The target is a PemK/MazF family toxin from a type II toxin-antitoxin system of Actinomycetota. Its binding site spans a helix, neighboring strands and loops, combining a hydrophobic surface with charged side chains.

Target sequence: MNRGDVYSIILPQNAGHEISGKRFAVILQSDAFLPRSVVIIAPTSQSARPIVLRPQIEIGGDITRVVLDQVRAVSIDRLKDHIGTIEVHEQWAIDDAIRALFGLN

The starting design is a 63-residue helical minibinder: MNKKHARRLVDLILLFIEYSAIKILKKEGEITAEQAEKVRNEIKKNIKEASKEIEKDEEEEAQ

A model of the two together, with the target as the first chain:
């Protein structure tokens, strides 16, 4: 398991409007912090509104968005199948968006 | 800011988010008390390490 790996995941229902159910998740934490029983992920959504906090990626030939405004910590047991790994330019776009989300530009 | 320094800032942000979630994950039964204690200690060490690396980068930029 490495940063930028994509897994299938089943996300628990939270209070409010967060993404739940069967999704894909991108591993966000650096390899130096892995393996761990808890991982930081962002869910993906093909229907997500295209804003700066939702960089576009490609998974298995399909275009989707990483929903960084819903980054979450999950138990590693919620990660199921390894789907693939995002490309380096996609990882940089995610990092830029995370910094923008927290006002560190 | 170079990509290495930028990545260290992202690492620190994500470590704080992870740390803040551990109590909730334990309460919800997502992780055990033993897992929660171990992970919290790991995250504290990672935060300390990342903070020192960021401080070192900032000193180098100021020179």
């Amino acid at each position: 398991m490495n940063r930028g790996d994509v897994y299938s995941i089943i996300l628990p229902q939270n209070a409010g409007h967060e993404i739940s159910g069967k999704r894909f998740a991108v591993i966000l934490q650096s390899d130096a912090f892995l393996p761990r029983s808890v991982v930081i992920i962002a869910p993906t959504s093909q229907s997500a509104r295209p804003i700066v906090l939702r960089p576009q990626i490609e998974i298995g030939g399909d275009i989707t968005r990483v929903v960084l405004d819903q980054v979450r910590a999950v138990s590693i047991d919620r990660l199921k199948d390894h789907i693939g790994t995002i490309e380096v330019h996609e990882q940089w776009a995610i990092d830029d968006a995370i910094r923008a989300l927290f006002g560190l530009n | 800011m170079n990509k290495k320094h930028a990545r260290r800032l992202v690492d620190l942000i994500l470590l704080f988010i992870e740390y803040s979630a551990i109590k909730i994950l334990k309460k919800e039964g997502e992780i055990t008390a033993e897992q929660a204690e171990k992970v919290r200690n790991e995250i504290k060490k990672n935060i300390k390490e990342a903070s020192k690396e960021i401080e070192k980068d900032e000193e180098e930029e100021a020179q």

The binder's first helix runs across target Ile98, Phe102, Leu28 and Val38, while its second passes target Phe33 and Arg36. Nothing here is measured in a laboratory; all structures and outcomes are computed predictions. Each candidate is compared with the parent sequence, the best design up to that point.

Ile43→Met, in the binder's second helix, is predicted to impair binding. Both side chains only graze target Arg36, but binder Glu42 loses its salt bridge to that arginine and binder Ile22 loses contact with target Val38. The cost may therefore be indirect, through shifted neighbors.

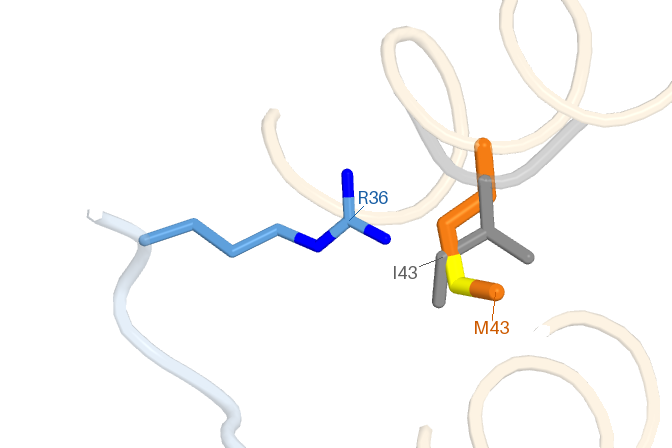
Ile43→Met beside target Arg36, with the old side chain gray, the new one orange and target residues blue. The close-ups each come from a single predicted structure, whose polar contacts are dashed; the discussion ignores those that don't recur across predictions.

Gln35→Val, earlier in that helix, leaves predicted binding about the same. Glutamine rests against target Ser37, which valine scarcely reaches, and other contacts are both gained and lost. This contact seems dispensable, and the parent sequence stays.

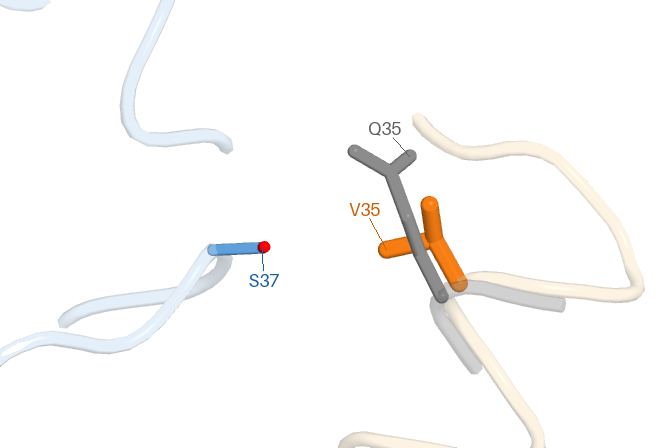
Gln35→Val beside target Ser37.

With Lys3→Arg, at the start of the first helix, predicted binding is stronger. Lysine merely brushes target Trp92, whereas arginine lies against it and forms a salt bridge with target Asp96. The flat, charged guanidinium group plausibly suits an aromatic ring beside a carboxylate. This candidate becomes the parent sequence.

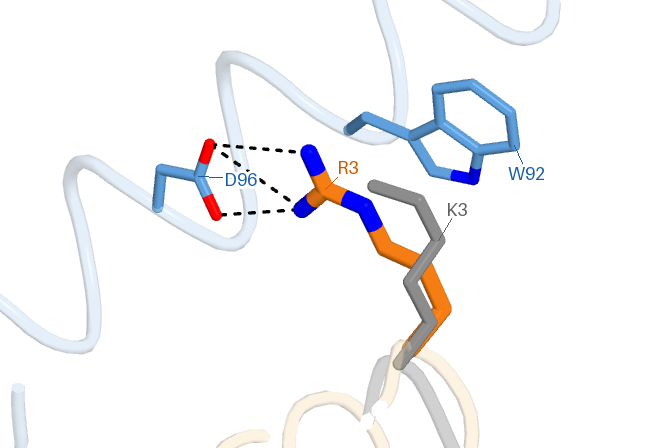
Lys3→Arg with target Trp92 and Asp96.

Arg3→Gln at the same binder position is predicted to diminish binding. Neutral glutamine gives up the bridge to target Asp96 and most of the contact with Trp92. Since lysine also falls short, arginine's reach and shape probably matter along with its charge.

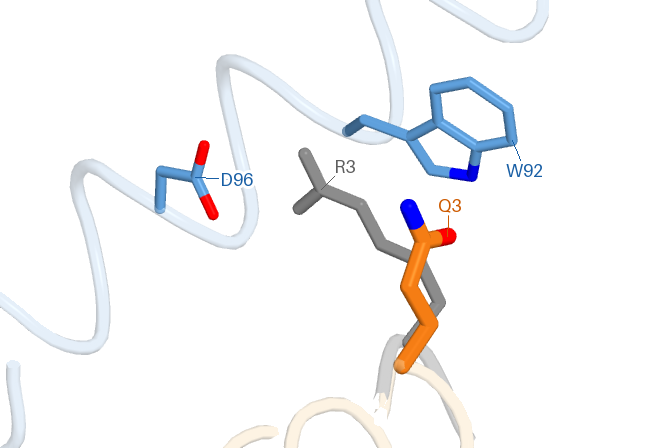
Arg3→Gln with target Trp92 and Asp96.

For Glu18→Asp/Glu30→Asp/Glu42→Asp, predicted binding is much weaker. Each substitution shortens an acid, in the first helix, connecting loop and second helix respectively. Binder Asp18 and Asp30 keep their bridges to target Arg36 and Arg78, but Asp18 no longer packs against target Val38 and Ile40, and Asp42 loses its bridge to Arg36. Charge alone appears insufficient, although the loss cannot be assigned to one position.

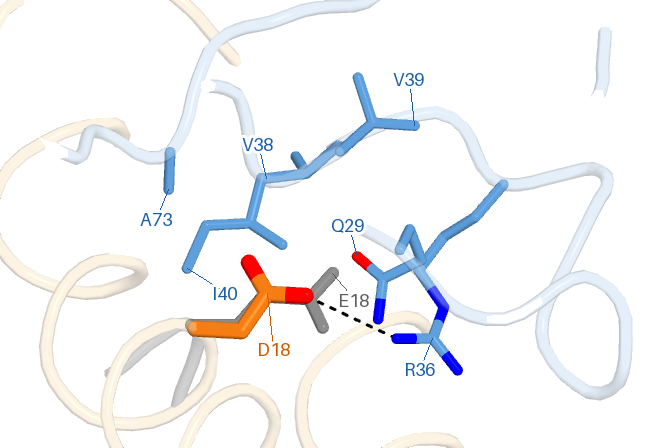
Glu18→Asp among target Gln29, Arg36, Val38 and Ile40.

Ala6→Tyr/Leu25→Val/Ile31→Ala is predicted to impair binding severely. In the parent sequence, binder Ala6 meets target Arg99, Leu25 covers target Val38 and Ala73, and loop residue Ile31 also meets Val38. The candidate has no reliably modelled placement, so crowding by tyrosine and reduced hydrophobic cover are only possible explanations.

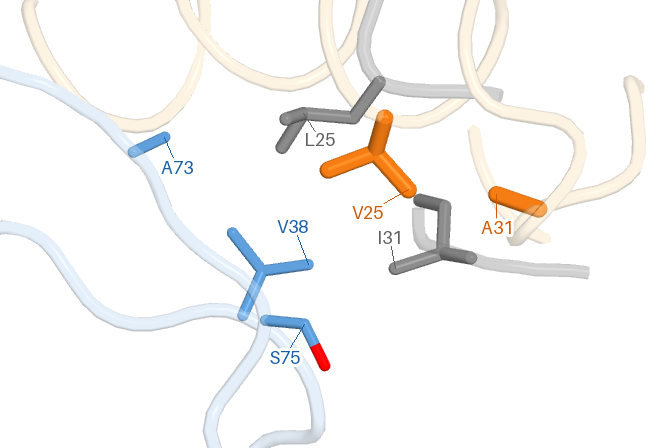
Leu25→Val and Ile31→Ala near target Val38, Ala73 and Ser75.

Ala6→Gly makes no appreciable difference to predicted binding. Removing this first-helix methyl group leaves only a glancing contact with target Arg99, and binder Arg3 now lies near that like charge. Neither change seems costly in this background, and alanine stays.

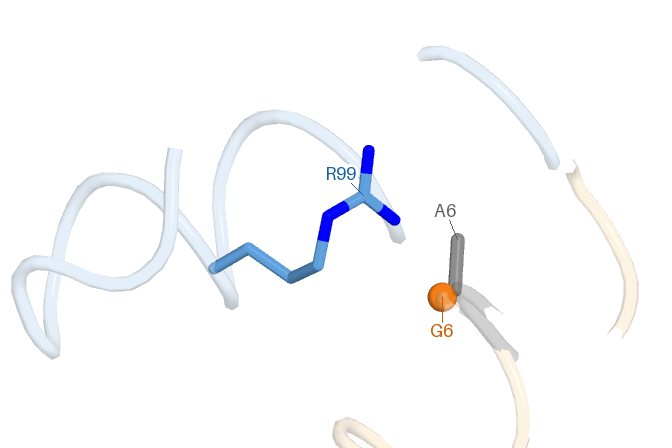
Ala6→Gly beside target Arg99.

Predicted binding is far weaker with Arg3→His/Glu18→Lys/Glu30→Lys. The original binder residues form salt bridges with target Asp96, Arg36 and Arg78 respectively. Histidine is shorter and mostly neutral, and the lysines put positive charge where acids faced arginines. Lost charge complementarity is a reasonable inference, but the modelled complex is too uncertain to show new contacts.

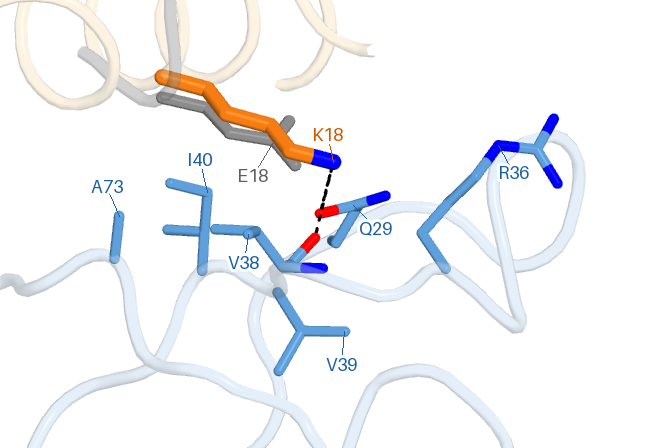
Glu18→Lys near target Gln29, Arg36, Val38 and Ile40.

Glu18→Asp/Glu42→Tyr/Asn46→Gln is predicted to diminish binding greatly. In the parent sequence, the two glutamates pair with target Arg36, while binder Asn46 hydrogen-bonds to it and touches target Phe33. No dependable arrangement emerges for the candidate. Altering all these partners together may dismantle the network around the arginine.

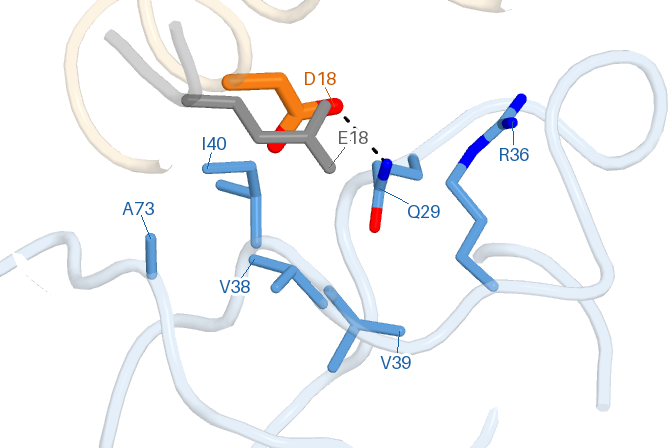
Glu18→Asp near target Arg36, Val38 and Ile40.

Val10→Ala/Leu25→Ala/Ile43→Phe makes predicted binding much weaker. In the first helix, Ala10 still reaches target Asp95 and Ile98 but loses Arg99, and Ala25 keeps target Ala73 but loses Val38. Binder Phe43 finds no lasting contact, and binder Asn46 loses its hydrogen bond to target Arg36. Thinner packing is a likely contributor, though no substitution is isolated.

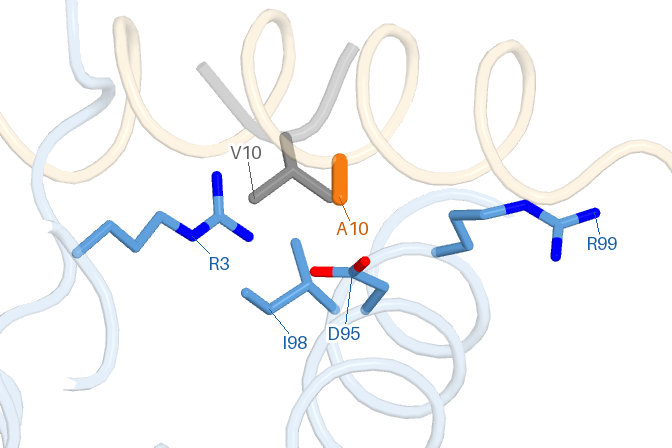
Val10→Ala among target Asp95, Ile98 and Arg99.

Glu18→Lys alone is predicted to impair binding. The lysine still packs against target Val38 and Ile40, and hydrogen-bonds to target Gln29 and the Val38 backbone. However, the salt bridge with target Arg36 is gone, and binder Val39 and Asn46 also lose that arginine. New hydrogen bonds apparently do not repay the charge reversal.

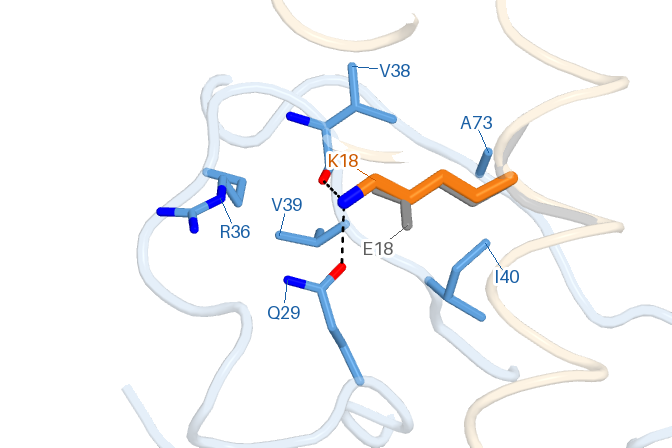
Glu18→Lys among target Gln29, Arg36, Val38 and Ile40.

With Leu25→Phe, late in the first helix, predicted binding is far weaker. The ring keeps target Val38 but exchanges Ala73 for Val74, while binder Val39 loses contact with Val38. Both residues are hydrophobic, so the problem is probably shape, with a broad, rigid ring disturbing a patch that leucine fits.

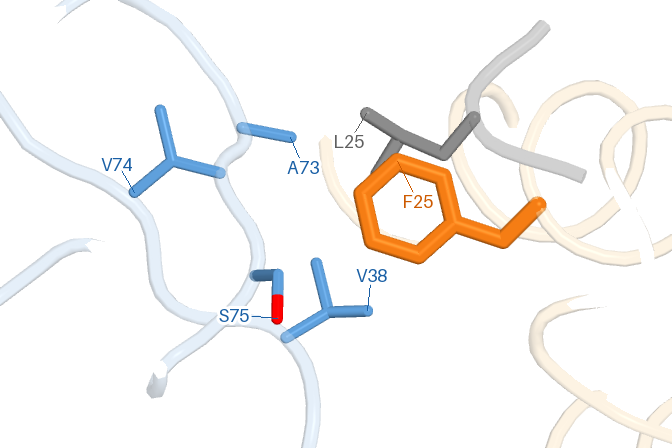
Leu25→Phe beside target Val38, Ala73 and Val74.

Met1→Val/Gln35→Asn/Val39→Trp is predicted to impair binding heavily. In the parent sequence, the binder's terminal Met1 only skims target Arg99 and Leu104, and Gln35 skims Ser37, whereas Val39 sits against target Arg36 and Val38. Tryptophan may be too bulky there, but the candidate cannot be placed with confidence and the cause remains open.

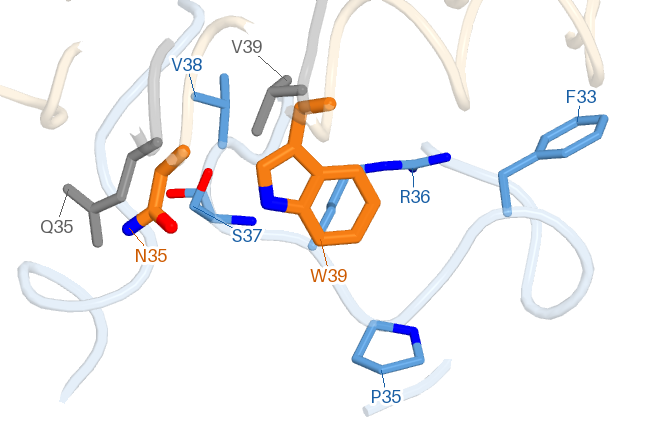
Val39→Trp and Gln35→Asn near target Arg36, Ser37 and Val38.

Asn46→Asp/Ala50→Leu/Glu58→Ala, all in the second helix, is predicted to boost binding. Binder Asp46 keeps the contact with target Phe33 and turns a hydrogen bond to Arg36 into a salt bridge. Leu50 lightly touches Phe33, which alanine did not steadily reach, and position 58 has no persistent target contact before or after. The added charge pair is an attractive explanation, but credit belongs to the set, which is carried forward as the parent sequence.

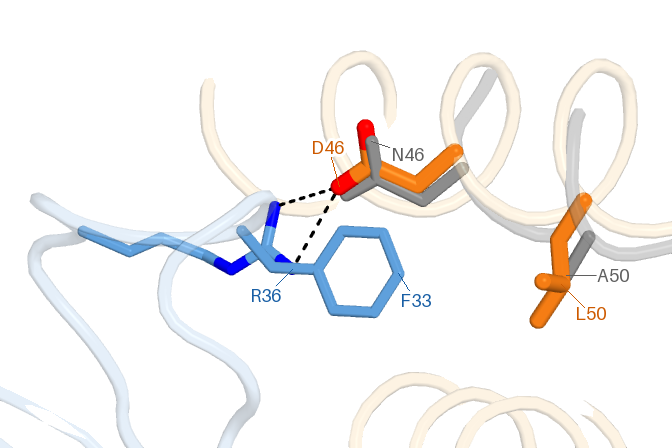
Asn46→Asp and Ala50→Leu with target Phe33 and Arg36.

In this new background, Ala6→Gly gives weaker predicted binding. As before, packing against target Arg99 dwindles to a touch, so the contacts do not explain the different outcome. Glycine generally destabilizes helices, and its earlier tolerance may have been marginal.

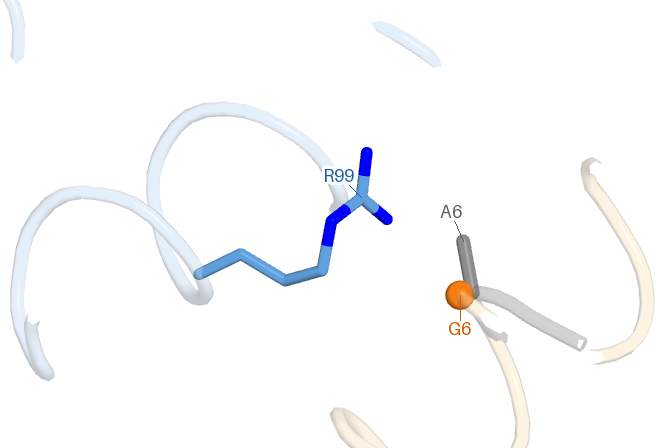
Ala6→Gly next to target Arg99.

Met1→Ile/Arg7→Trp/Ile17→Arg is predicted to diminish binding sharply. Binder Arg7, although close to the target's own Arg3, forms a salt bridge with target Asp95 and hydrogen bonds to Ser30 and the Leu28 backbone. Tryptophan replaces these with packing against target Trp92 and Asp95. Binder Arg17 keeps target Ile40 but loses Phe102, and Ile1 loses a faint contact with target Arg99. The bridge from binder Arg3 to target Asp96 also disappears. Lost polar anchoring and a charge on a hydrophobic surface could both contribute.

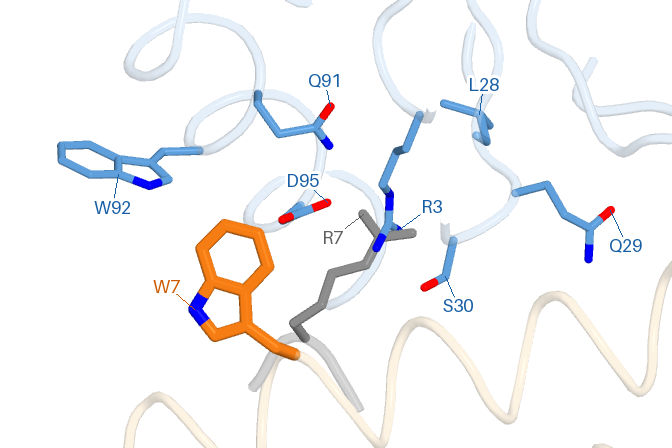
Arg7→Trp among target Leu28, Ser30, Trp92 and Asp95.

The best design carries Lys3→Arg/Asn46→Asp/Ala50→Leu/Glu58→Ala. Its predicted binding is far stronger than that of the starting design, and its interface is modelled with confidence.

Final sequence: MNRKHARRLVDLILLFIEYSAIKILKKEGEITAEQAEKVRNEIKKDIKELSKEIEKDAEEEAQ

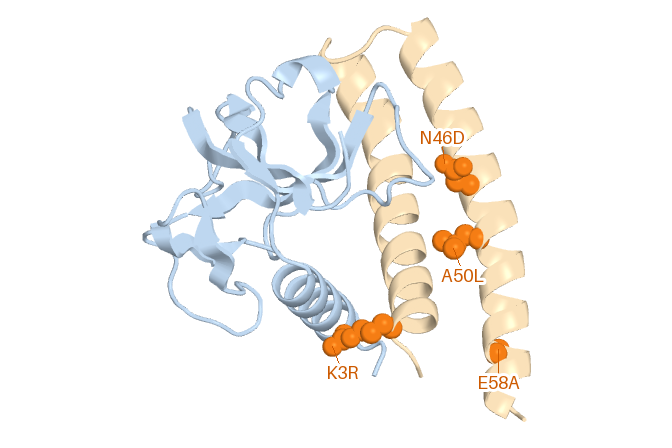
The final complex, with the target pale blue, the binder pale orange and side chains that differ from the start as orange spheres.

The predictions favor a binder with charged anchors around a closely fitted aliphatic face. At one end, arginine at binder position 3 meets target Trp92 and Asp96, and Arg7 pairs with target Asp95. Farther along, target Arg36 is best surrounded by acids, with glutamates at binder positions 18 and 42 and aspartate at 46, while binder Glu30 pairs with target Arg78. Between the anchors, binder Val10, Ile13, Leu14 and Ile17 cover target Ile98, Phe102, Leu28 and Ile40, and binder Ile22, Leu25, Ile31 and Val39 gather around target Val38.

Single substitutions argue for keeping Arg3, Ala6, Glu18, Leu25 and Ile43 in the binder, and in particular against a positive charge at 18 or an aromatic ring at 25. Combined substitutions suggest, with less certainty about each position, avoiding shortened glutamates, trimmed hydrophobic side chains, a charge at 17 and bulky rings at 6, 7 or 39.